Minibinder design against a type I restriction endonuclease from Thiolapillus sp.

Target sequence: MTKENDIEQRLLTKLQDLKYTYRPDIRDREALEQNFREKFEALNCVTLTDAEFARLLEGIISTDTFACAETLRHPNTFEREDGTPLHYQLVNLKDWCRNSFEVVNQLRINTKSSFQRYDVILLLNGLPLVQIELKTLQ

Starting binder: MFRELARALGEELKGRRNVVFRVRFIKSPFDLDSRPAYPFPPEGEELEEEEEEDVPVVYLIGEDDEELIEELRRELAKYGVKLRVVR

Co-folded model of the target and the binder:
């Protein structure tokens, strides 16, 4: 076991002591997206169709940092398949205890020409928000 | 939430040497593959610039939110941990 692997495990343990739920089952993009769907539906008390979730996820994915930050901080509106509005939030700012905090490690995501592995990712209601890399100095 | 993260990082780094955490906040939650695959600097260069000190350091990568930076700095300082921002 490498020194960096030991430190990673200690960090995971401390985060669990701080009430982060460790999710060793979330190792790829599909698992990450499915977990977000579950958290979103629970937080907003809705059940989405597959088509609705695909549209929602596409709308959340953005290259505009300000638009993503605004979506996290403020309620938004999403048009359901039946034409009615869904008013939703990604973070419960009024009741912090209702938010889900999770930690994953060794997440593998396909990139343009290679696979990327991320040491530690923190999730808030299934959204990946923080990337942490551990390094030992020589 | 970020205060809790700073506490966990501070507790892991308190009193340690030769260990750093490099931290990046993800600005587009499901667009992980649109960012550079490895935004961290080359290992050799940053290790030399990270001068040997008796205090541990957290390197915050690519963050420009000054209010967040100062909040994290204050929390880490409680554990004797420095925060340095890298662009």
């Amino acid at each position: 076991m490498t020194k960096e692997n030991d430190i990673e495990q200690r960090l995971l343990t401390k985060l669990q002591d701080l009430k982060y739920t460790y999710r060793p089952d979330i190792r790829d993009r599909e698992a990450l997206e499915q977990n977000f769907r579950e958290k979103f539906e629970a937080l907003n008390c809705v059940t989405l169709t597959d088509a609705e979730f695909a549209r929602l996820l596409e709308g959340i994915i953005s290259t505009d940092t300000f638009a993503c930050a605004e979506t996290l901080r403020h309620p938004n509106t999403f048009e359901r398949e039946d034409g009615t509005p869904l008013h939703y939030q990604l973070v419960n700012l009024k009741d912090w205890c209702r938010n889900s905090f999770e930690v994953v490690n060794q997440l593998r995501i396909n990139t343009k020409s290679s696979f990327q592995r991320y040491d530690v990712i923190l999730l808030l209601n299934g959204l990946p928000l923080v990337q942490i890399e551990l390094k030992t100095l020589q | 939430m970020f205060r809790e993260l700073a506490r966990a990082l501070g507790e892991e780094l308190k009193g340690r040497r030769n260990v750093v955490f490099r931290v990046r906040f993800i600005k587009s939650p499901f667009d992980l593959d649109s960012r550079p695959a490895y935004p961290f600097p080359p290992e050799g260069e940053e290790l030399e610039e990270e001068e040997e000190e008796d205090v541990p350091v957290v390197y915050l990568i690519g963050e420009d939110d000054e209010e967040l930076i100062e909040e994290l700095r204050r929390e880490l300082a409680k554990y004797g941990v420095k925060l340095r921002v890298v662009r």

All structures and binding outcomes described here come from computation, and none has been measured.

1. M1L/L5V/V20D scores far below the starting design, which remains the current lead. In the lead, binder M1 rests on target F101, L5 on target L122 and V130, and V20 on target K135 and L137. The variant cannot be placed reliably on the target. Shortening L5 and putting a charge in place of V20 may both cost hydrophobic packing, but their effects cannot be separated.

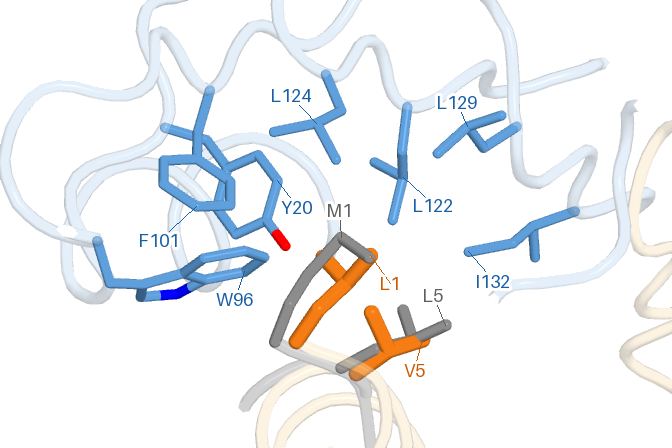
M1L and L5V near target F101, L122 and I132, with old side chains in gray, new ones in orange and target residues in blue. Throughout, dashed lines are the polar contacts of just the one model drawn; only those that persist from model to model count as bonds in the text.

2. N18I/F25M/A37E is predicted to weaken binding greatly and is dropped. Binder N18 makes a backbone hydrogen bond with target L137, F25 lies against target V130, and A37 meets target Q116. No dependable complex emerges after the change. One plausible cost is the exchange of a rigid ring for flexible methionine at position 25, in the binder's first strand.

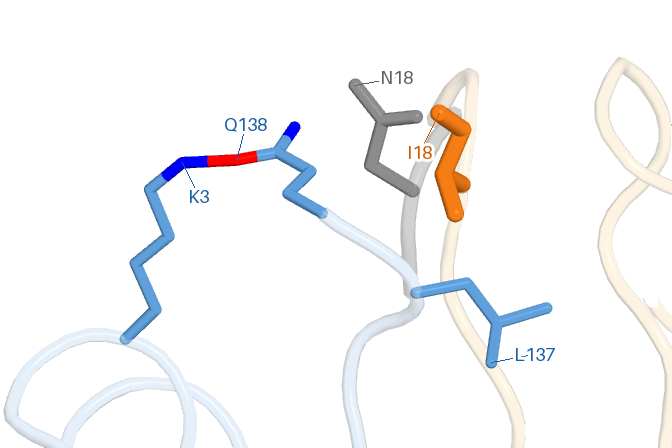
N18I beside target K3, L137 and Q138.

3. F40K/E43W scores about level with the current lead and is not kept. The binder gives up a glancing contact between loop residue F40 and target E133, while W43, in its second helix, just reaches target Q131 and E133. Both positions are peripheral, which probably explains why such large chemical changes matter so little.

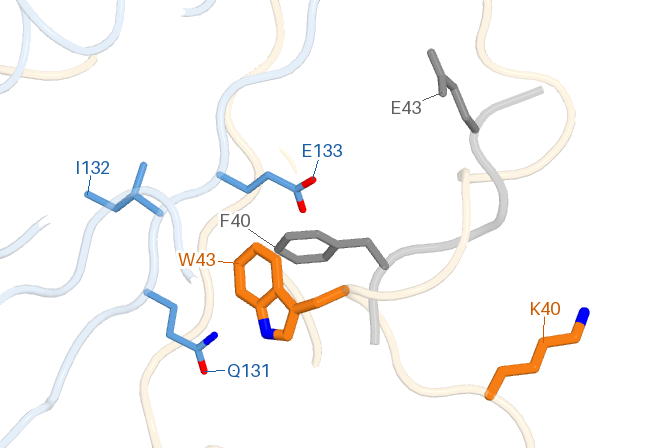
F40K and E43W near target Q131, I132 and E133, with the old binder laid onto the new pose.

4. N18Q/F21K is strongly disfavored by the calculation, and the lead stands. Binder F21 projects from the first strand into a hydrophobic cluster of target I7, L11, I132 and L134. The variant has no trustworthy pose, but burying a lysine charge among these side chains would be expected to cost a great deal. N18Q may also contribute.

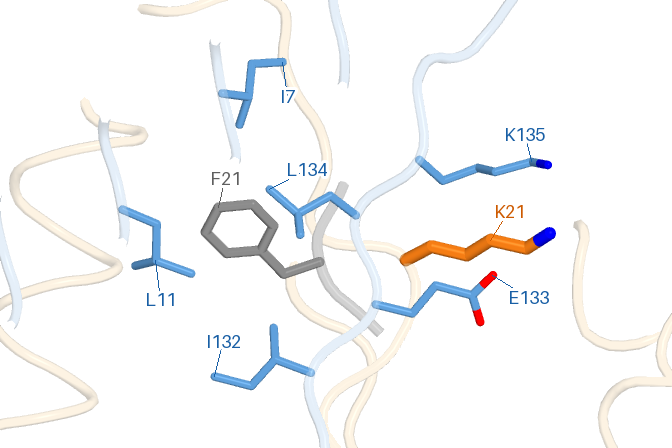
F21K among target I7, L11, I132 and L134, with the variant laid onto the earlier design's pose.

5. M1W/R24N comes out far behind in the prediction and is discarded. In the lead, binder R24 engages target Q131 through backbone pairing, a further hydrogen bond and packing. Asparagine may be too short to do all of this, and tryptophan may crowd the site beside target F101 that binder M1 occupies. The variant's placement is too uncertain to check either idea.

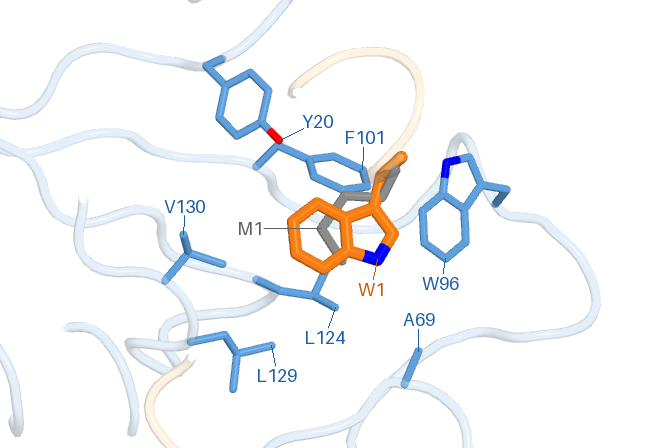
M1W near target Y20, W96, F101 and L129.

6. R22K/R24H scores below the current lead and is not kept. Both binder strand positions retain their backbone hydrogen bonds, to target E133 and Q131 respectively. However, K22 puts its positive charge near target K135 without the packing that arginine provides, and H24 loses the extra hydrogen bond and packing with target Q131. With the strand still paired, the side chains seem to account for the decline.

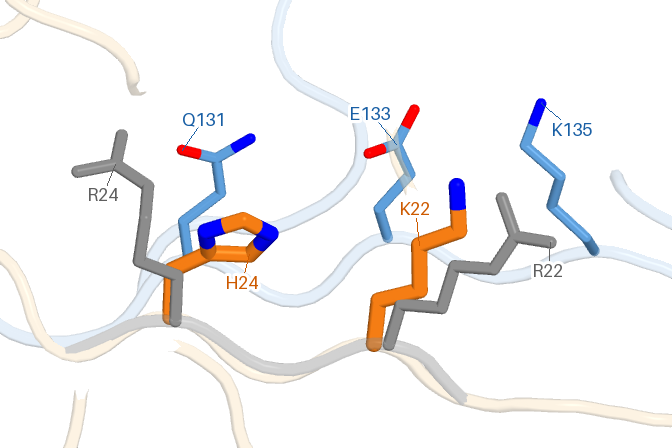
R22K and R24H opposite target Q131, E133 and K135.

7. N18G/K27R leaves the prediction essentially unchanged, so the lead stays. Binder G18 no longer packs against target L137 but keeps the backbone hydrogen bond, which needs no side chain. At binder loop position 27, contact moves from target T65 to A67. Unless the two effects cancel, neither original side chain appears essential.

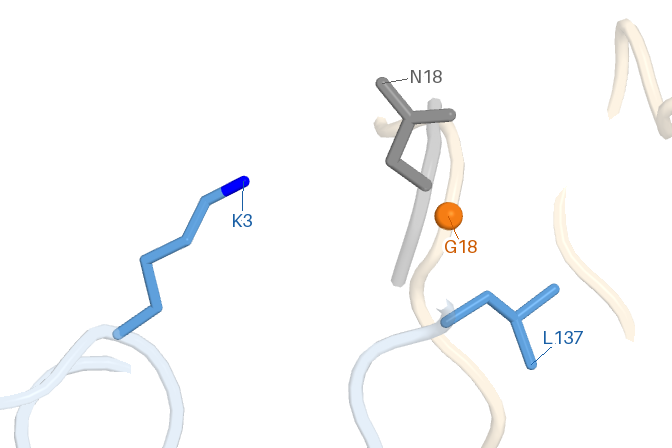
N18G beside target K3 and L137.

8. L9R/N18T is computed to be highly unfavorable and is dropped. Binder L9, on the first helix, covers target I132, and N18 lies against target L137. The variant yields no convincing bound arrangement. Since position 18 tolerates glycine in variant 7, the likelier cause is arginine entering a hydrophobic contact, although a cost from branched threonine is not excluded.

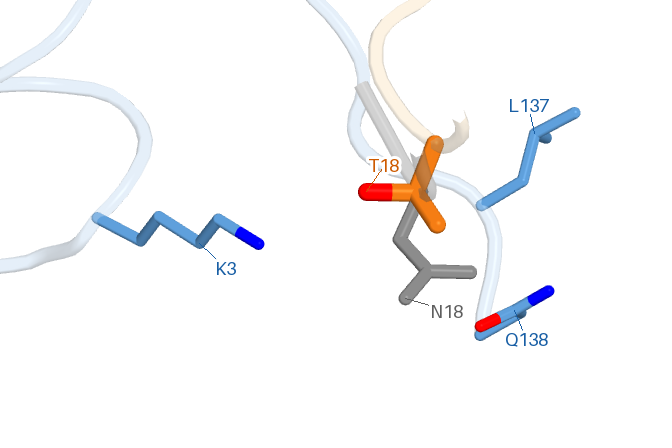
N18T near target K3, L137 and Q138.

9. V20E/P36M comes out ahead in the prediction and becomes the current lead. Binder E20 keeps the backbone bond and packing with target K135 while losing contact with target L137. A glutamate near that lysine may be electrostatically helpful, though no salt bridge is modelled and the shorter aspartate is part of unfavorable variant 1. Binder M36 grazes target Y118 and Q131, where proline has no lasting contact, and binder E4 gains target L18. Either mutation could supply the benefit.

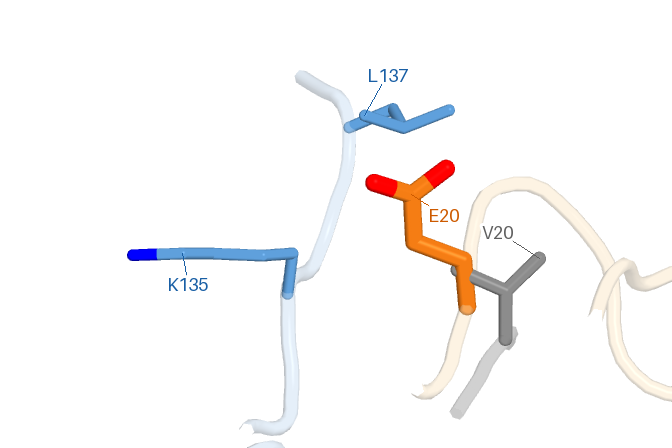
V20E beside target K135 and L137.

10. L5F/A37E is predicted to weaken binding and is set aside. Binder F5 reaches target V130 and I132 as well as L122, leucine's partner in this lead, while E37 loses alanine's contact with target Q116. The ring may fit poorly despite its wider reach, or the cost may lie with A37E, which also appears in variant 2.

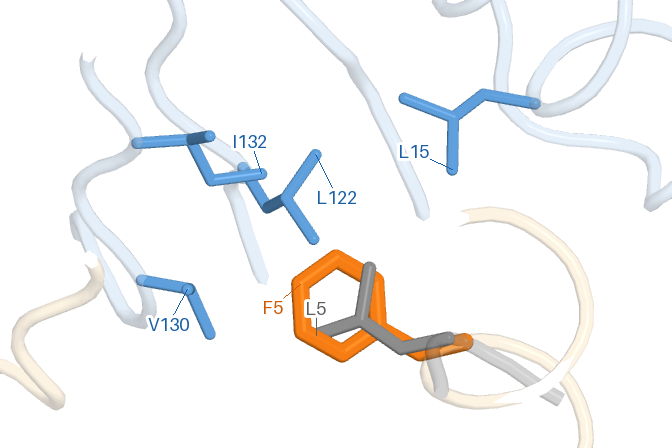
L5F among target L15, L122, V130 and I132.

11. E20K/A37L is disfavored by the calculation, and the lead is unchanged. Binder K20 keeps its backbone bond and picks up target L137, but brings a positive charge close to target K135. Position 37 trades packing on target Q116 for a hydrogen bond from its backbone to target Q131. Repulsion at position 20 is a reasonable explanation, and a new salt bridge between binder R22 and target E133 does not rescue the variant.

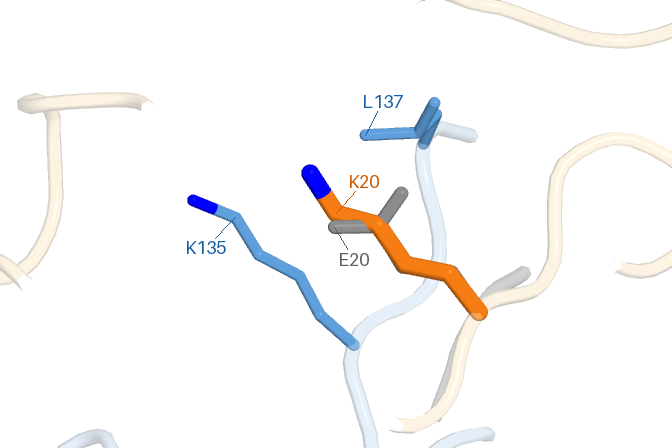
E20K next to target K135 and L137.

12. N18G/S28R scores above the current lead and replaces it. Binder G18 again keeps only the backbone bond to target L137, and loop residue R28 hydrogen-bonds to the backbone of target I61 just as serine does. Target V130 regains binder L5 and loses binder I26, and binder F30 loses its hydrogen bond to target R29. The neutral result with N18G in variant 7 points tentatively to S28R, but the contacts do not explain the gain.

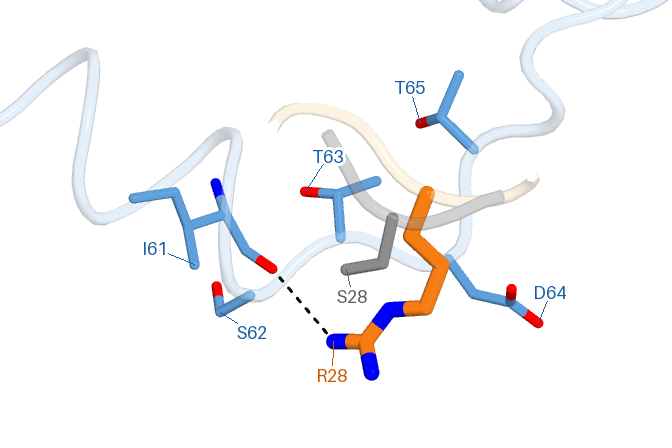
S28R alongside target I61, S62, T63, D64 and T65.

13. L32T/M36V comes out behind in the prediction and is not carried forward. Binder L32 sits against target P128, whereas threonine only brushes target R29. Binder V36 lacks methionine's light contact with target Q131. These shorter side chains probably leave the long binder loop less well seated, even though binder V19 and I26 gain contacts with target T136 and V130.

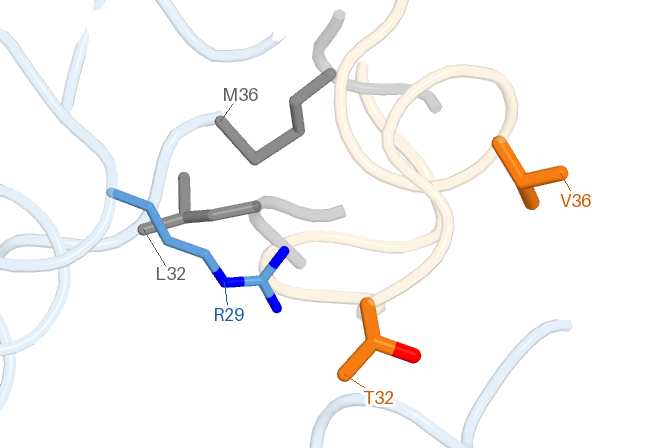
L32T and M36V with target R29, the old binder laid onto the new pose.

14. M1Y/E20W scores far below the current lead and is discarded. Binder Y1 keeps target W96 and F101 but exchanges target L129 for Y20, while binder W20 spreads over target K135, T136 and L137. Little in these contacts accounts for so large a drop. Loss of the negative charge near target K135 may matter, as may aromatic bulk at binder position 1, also present in variant 5.

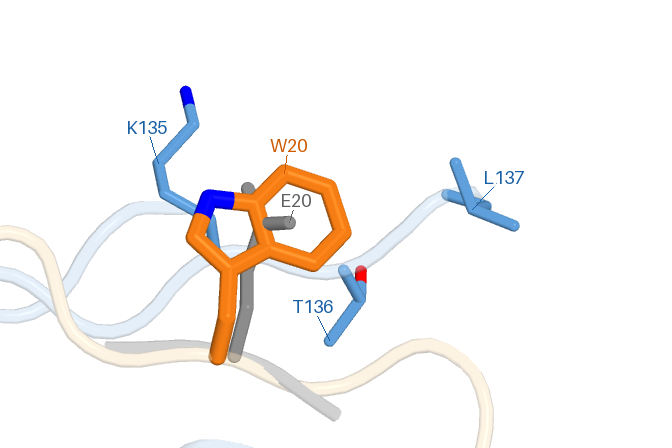
E20W against target K135, T136 and L137.

15. F2L/R22Y/K27E is computed to be roughly neutral, so the lead is retained. Binder Y22 preserves arginine's backbone bond to target E133 and its packing against target K135, suggesting that this position does not need a positive charge. Binder position 2 has no stable contact with either side chain, and position 27 still only skims target F66 and A67. Elsewhere, binder R7, A8 and E12 gain contacts as M1 and L5 lose some, and these shifts may offset each other.

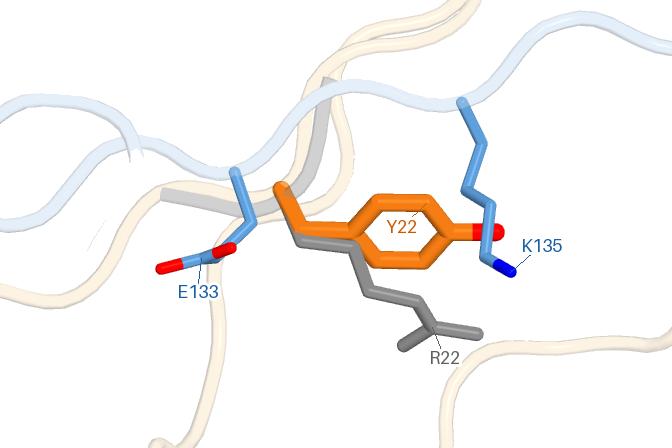
R22Y opposite target E133 and K135.

16. K27Y/L32W is computed to be unfavorable and is dropped. Binder Y27 settles onto target A67 and C68, and W32 extends beyond target P128 to target R29, L32, L107, I109 and Y118. Meanwhile binder M1, L5 and F30 lose target L129, V130 and L127, respectively. The larger rings may gain their local contacts by displacing hydrophobic packing elsewhere.

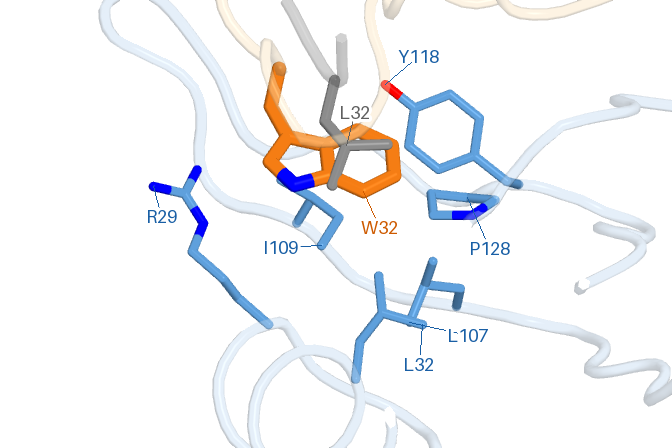
Binder L32W among target R29, L32, L107, I109, Y118 and P128.

17. R22Y/I26F/R35P is predicted to strengthen binding and becomes the current lead. Just past the binder's first strand, F26 keeps isoleucine's packing on target P128 and L129 and its backbone bond to L129, then adds target I121, V130 and Q131. Binder Y22 holds the same contacts as arginine, and P35 lightly meets target Q116. Binder R24 gains packing on target Q131, while binder E20 and F30 lose packing on target K135 and E33. The ring's fuller coverage of a largely hydrophobic patch is the likeliest benefit, although I26F is not tested alone.

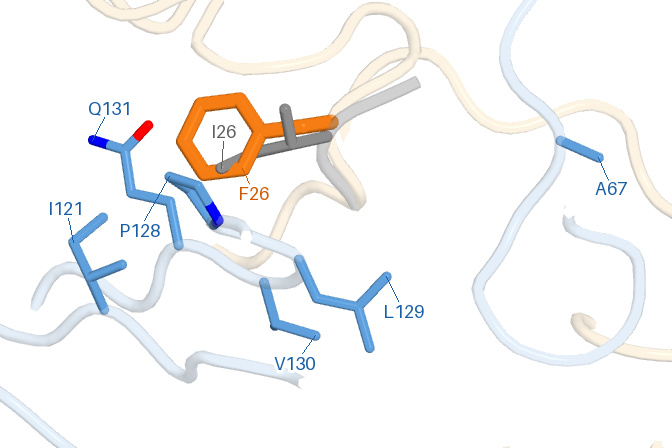
I26F with target I121, P128, L129, V130 and Q131.

18. A8D/R28H falls far behind in the prediction and is rejected. Binder A8, on the first helix, sits lightly against target L11, K14, L15 and L18, and aspartate there packs only on L18. Binder H28 hydrogen-bonds to target T65 and the T63 backbone, in a loop that arginine only grazes in this lead. Binder E11 and E12, however, both lose packing on target K14. This suggests that a carboxylate facing leucines unsettles the helix, though H28 may share the responsibility.

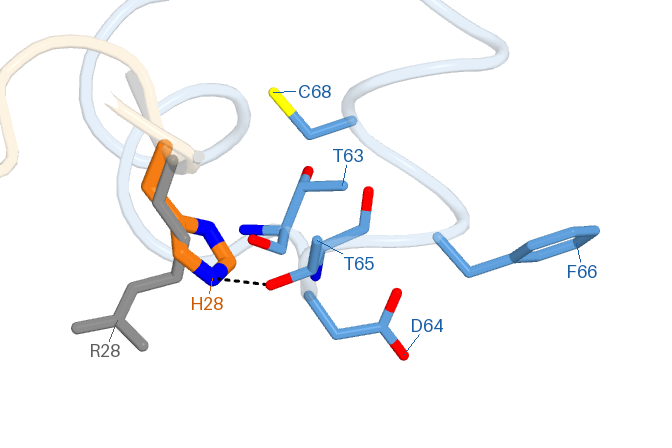
R28H near target T63, D64, T65 and F66.

19. E20A/F26L scores below the current lead, which is kept. Binder A20 retains glutamate's backbone bond to target K135 and its contact with target L137. Binder L26 holds target P128 and L129 but gives up I121, V130 and Q131, much like the earlier isoleucine, and binder L5 and R24 also lose packing. This supports a role for the ring at position 26, though removing the charge at position 20 may contribute.

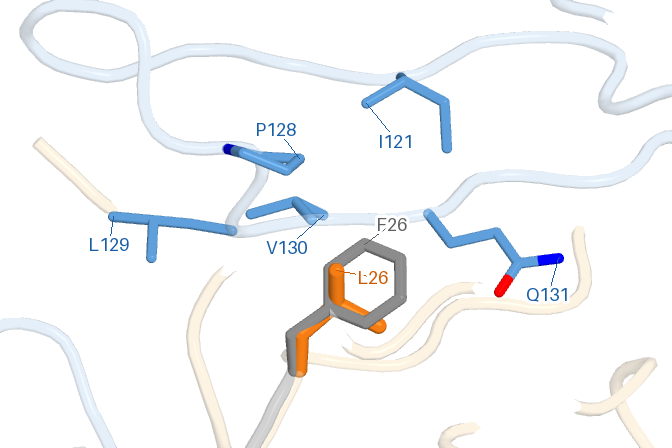
F26L beside target I121, P128, L129, V130 and Q131.

The best design overall is variant 17, which scores far above the start and has a confidently predicted interface. It carries N18G/V20E/R22Y/I26F/S28R/R35P/P36M, accumulated through variants 9, 12 and 17.

Final binder: MFRELARALGEELKGRRGVEFYVRFFKRPFDLDSPMAYPFPPEGEELEEEEEEDVPVVYLIGEDDEELIEELRRELAKYGVKLRVVR

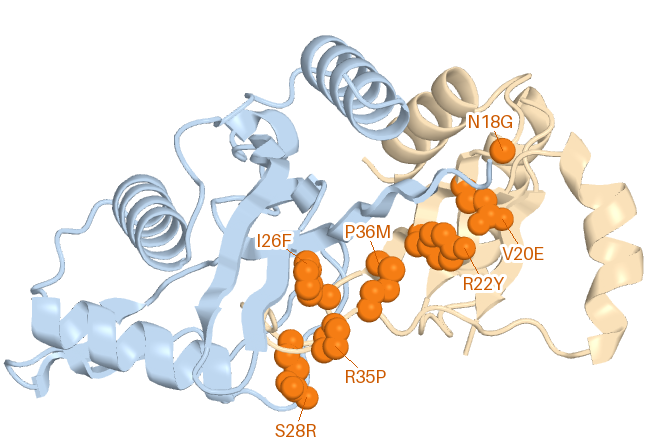
The final complex, with the target in pale blue, the binder in pale orange and side chains that differ from the start as orange spheres.

The predictions favor a binder that pairs its backbone with target L129 through L137, using binder positions 18, 20, 22, 24 and 26, and covers the adjoining hydrophobic surface. Binder L5, L9, F21, V23 and F25 provide that cover around target L122, V130, I132 and L134, and M1 lies on target W96 and F101. Binder F30, never mutated here, sits among target L32, F36, L57 and I61, while E12, also untested, forms salt bridges with target R10 and K14.

Because every variant combines mutations, individual preferences are inferences. The calculations lean toward phenylalanine at binder position 26, glutamate at 20, tyrosine or arginine at 22, arginine at 24 and 28, leucine at 32 and methionine at 36, with glycine sufficient at 18. They argue against charges at binder positions 8, 9 and 21, lysine beside target K135, and larger aromatic rings at binder positions 1, 5 and 32. Added bulk appears most useful when it covers more hydrophobic surface while leaving the surrounding hydrophobic contacts in place.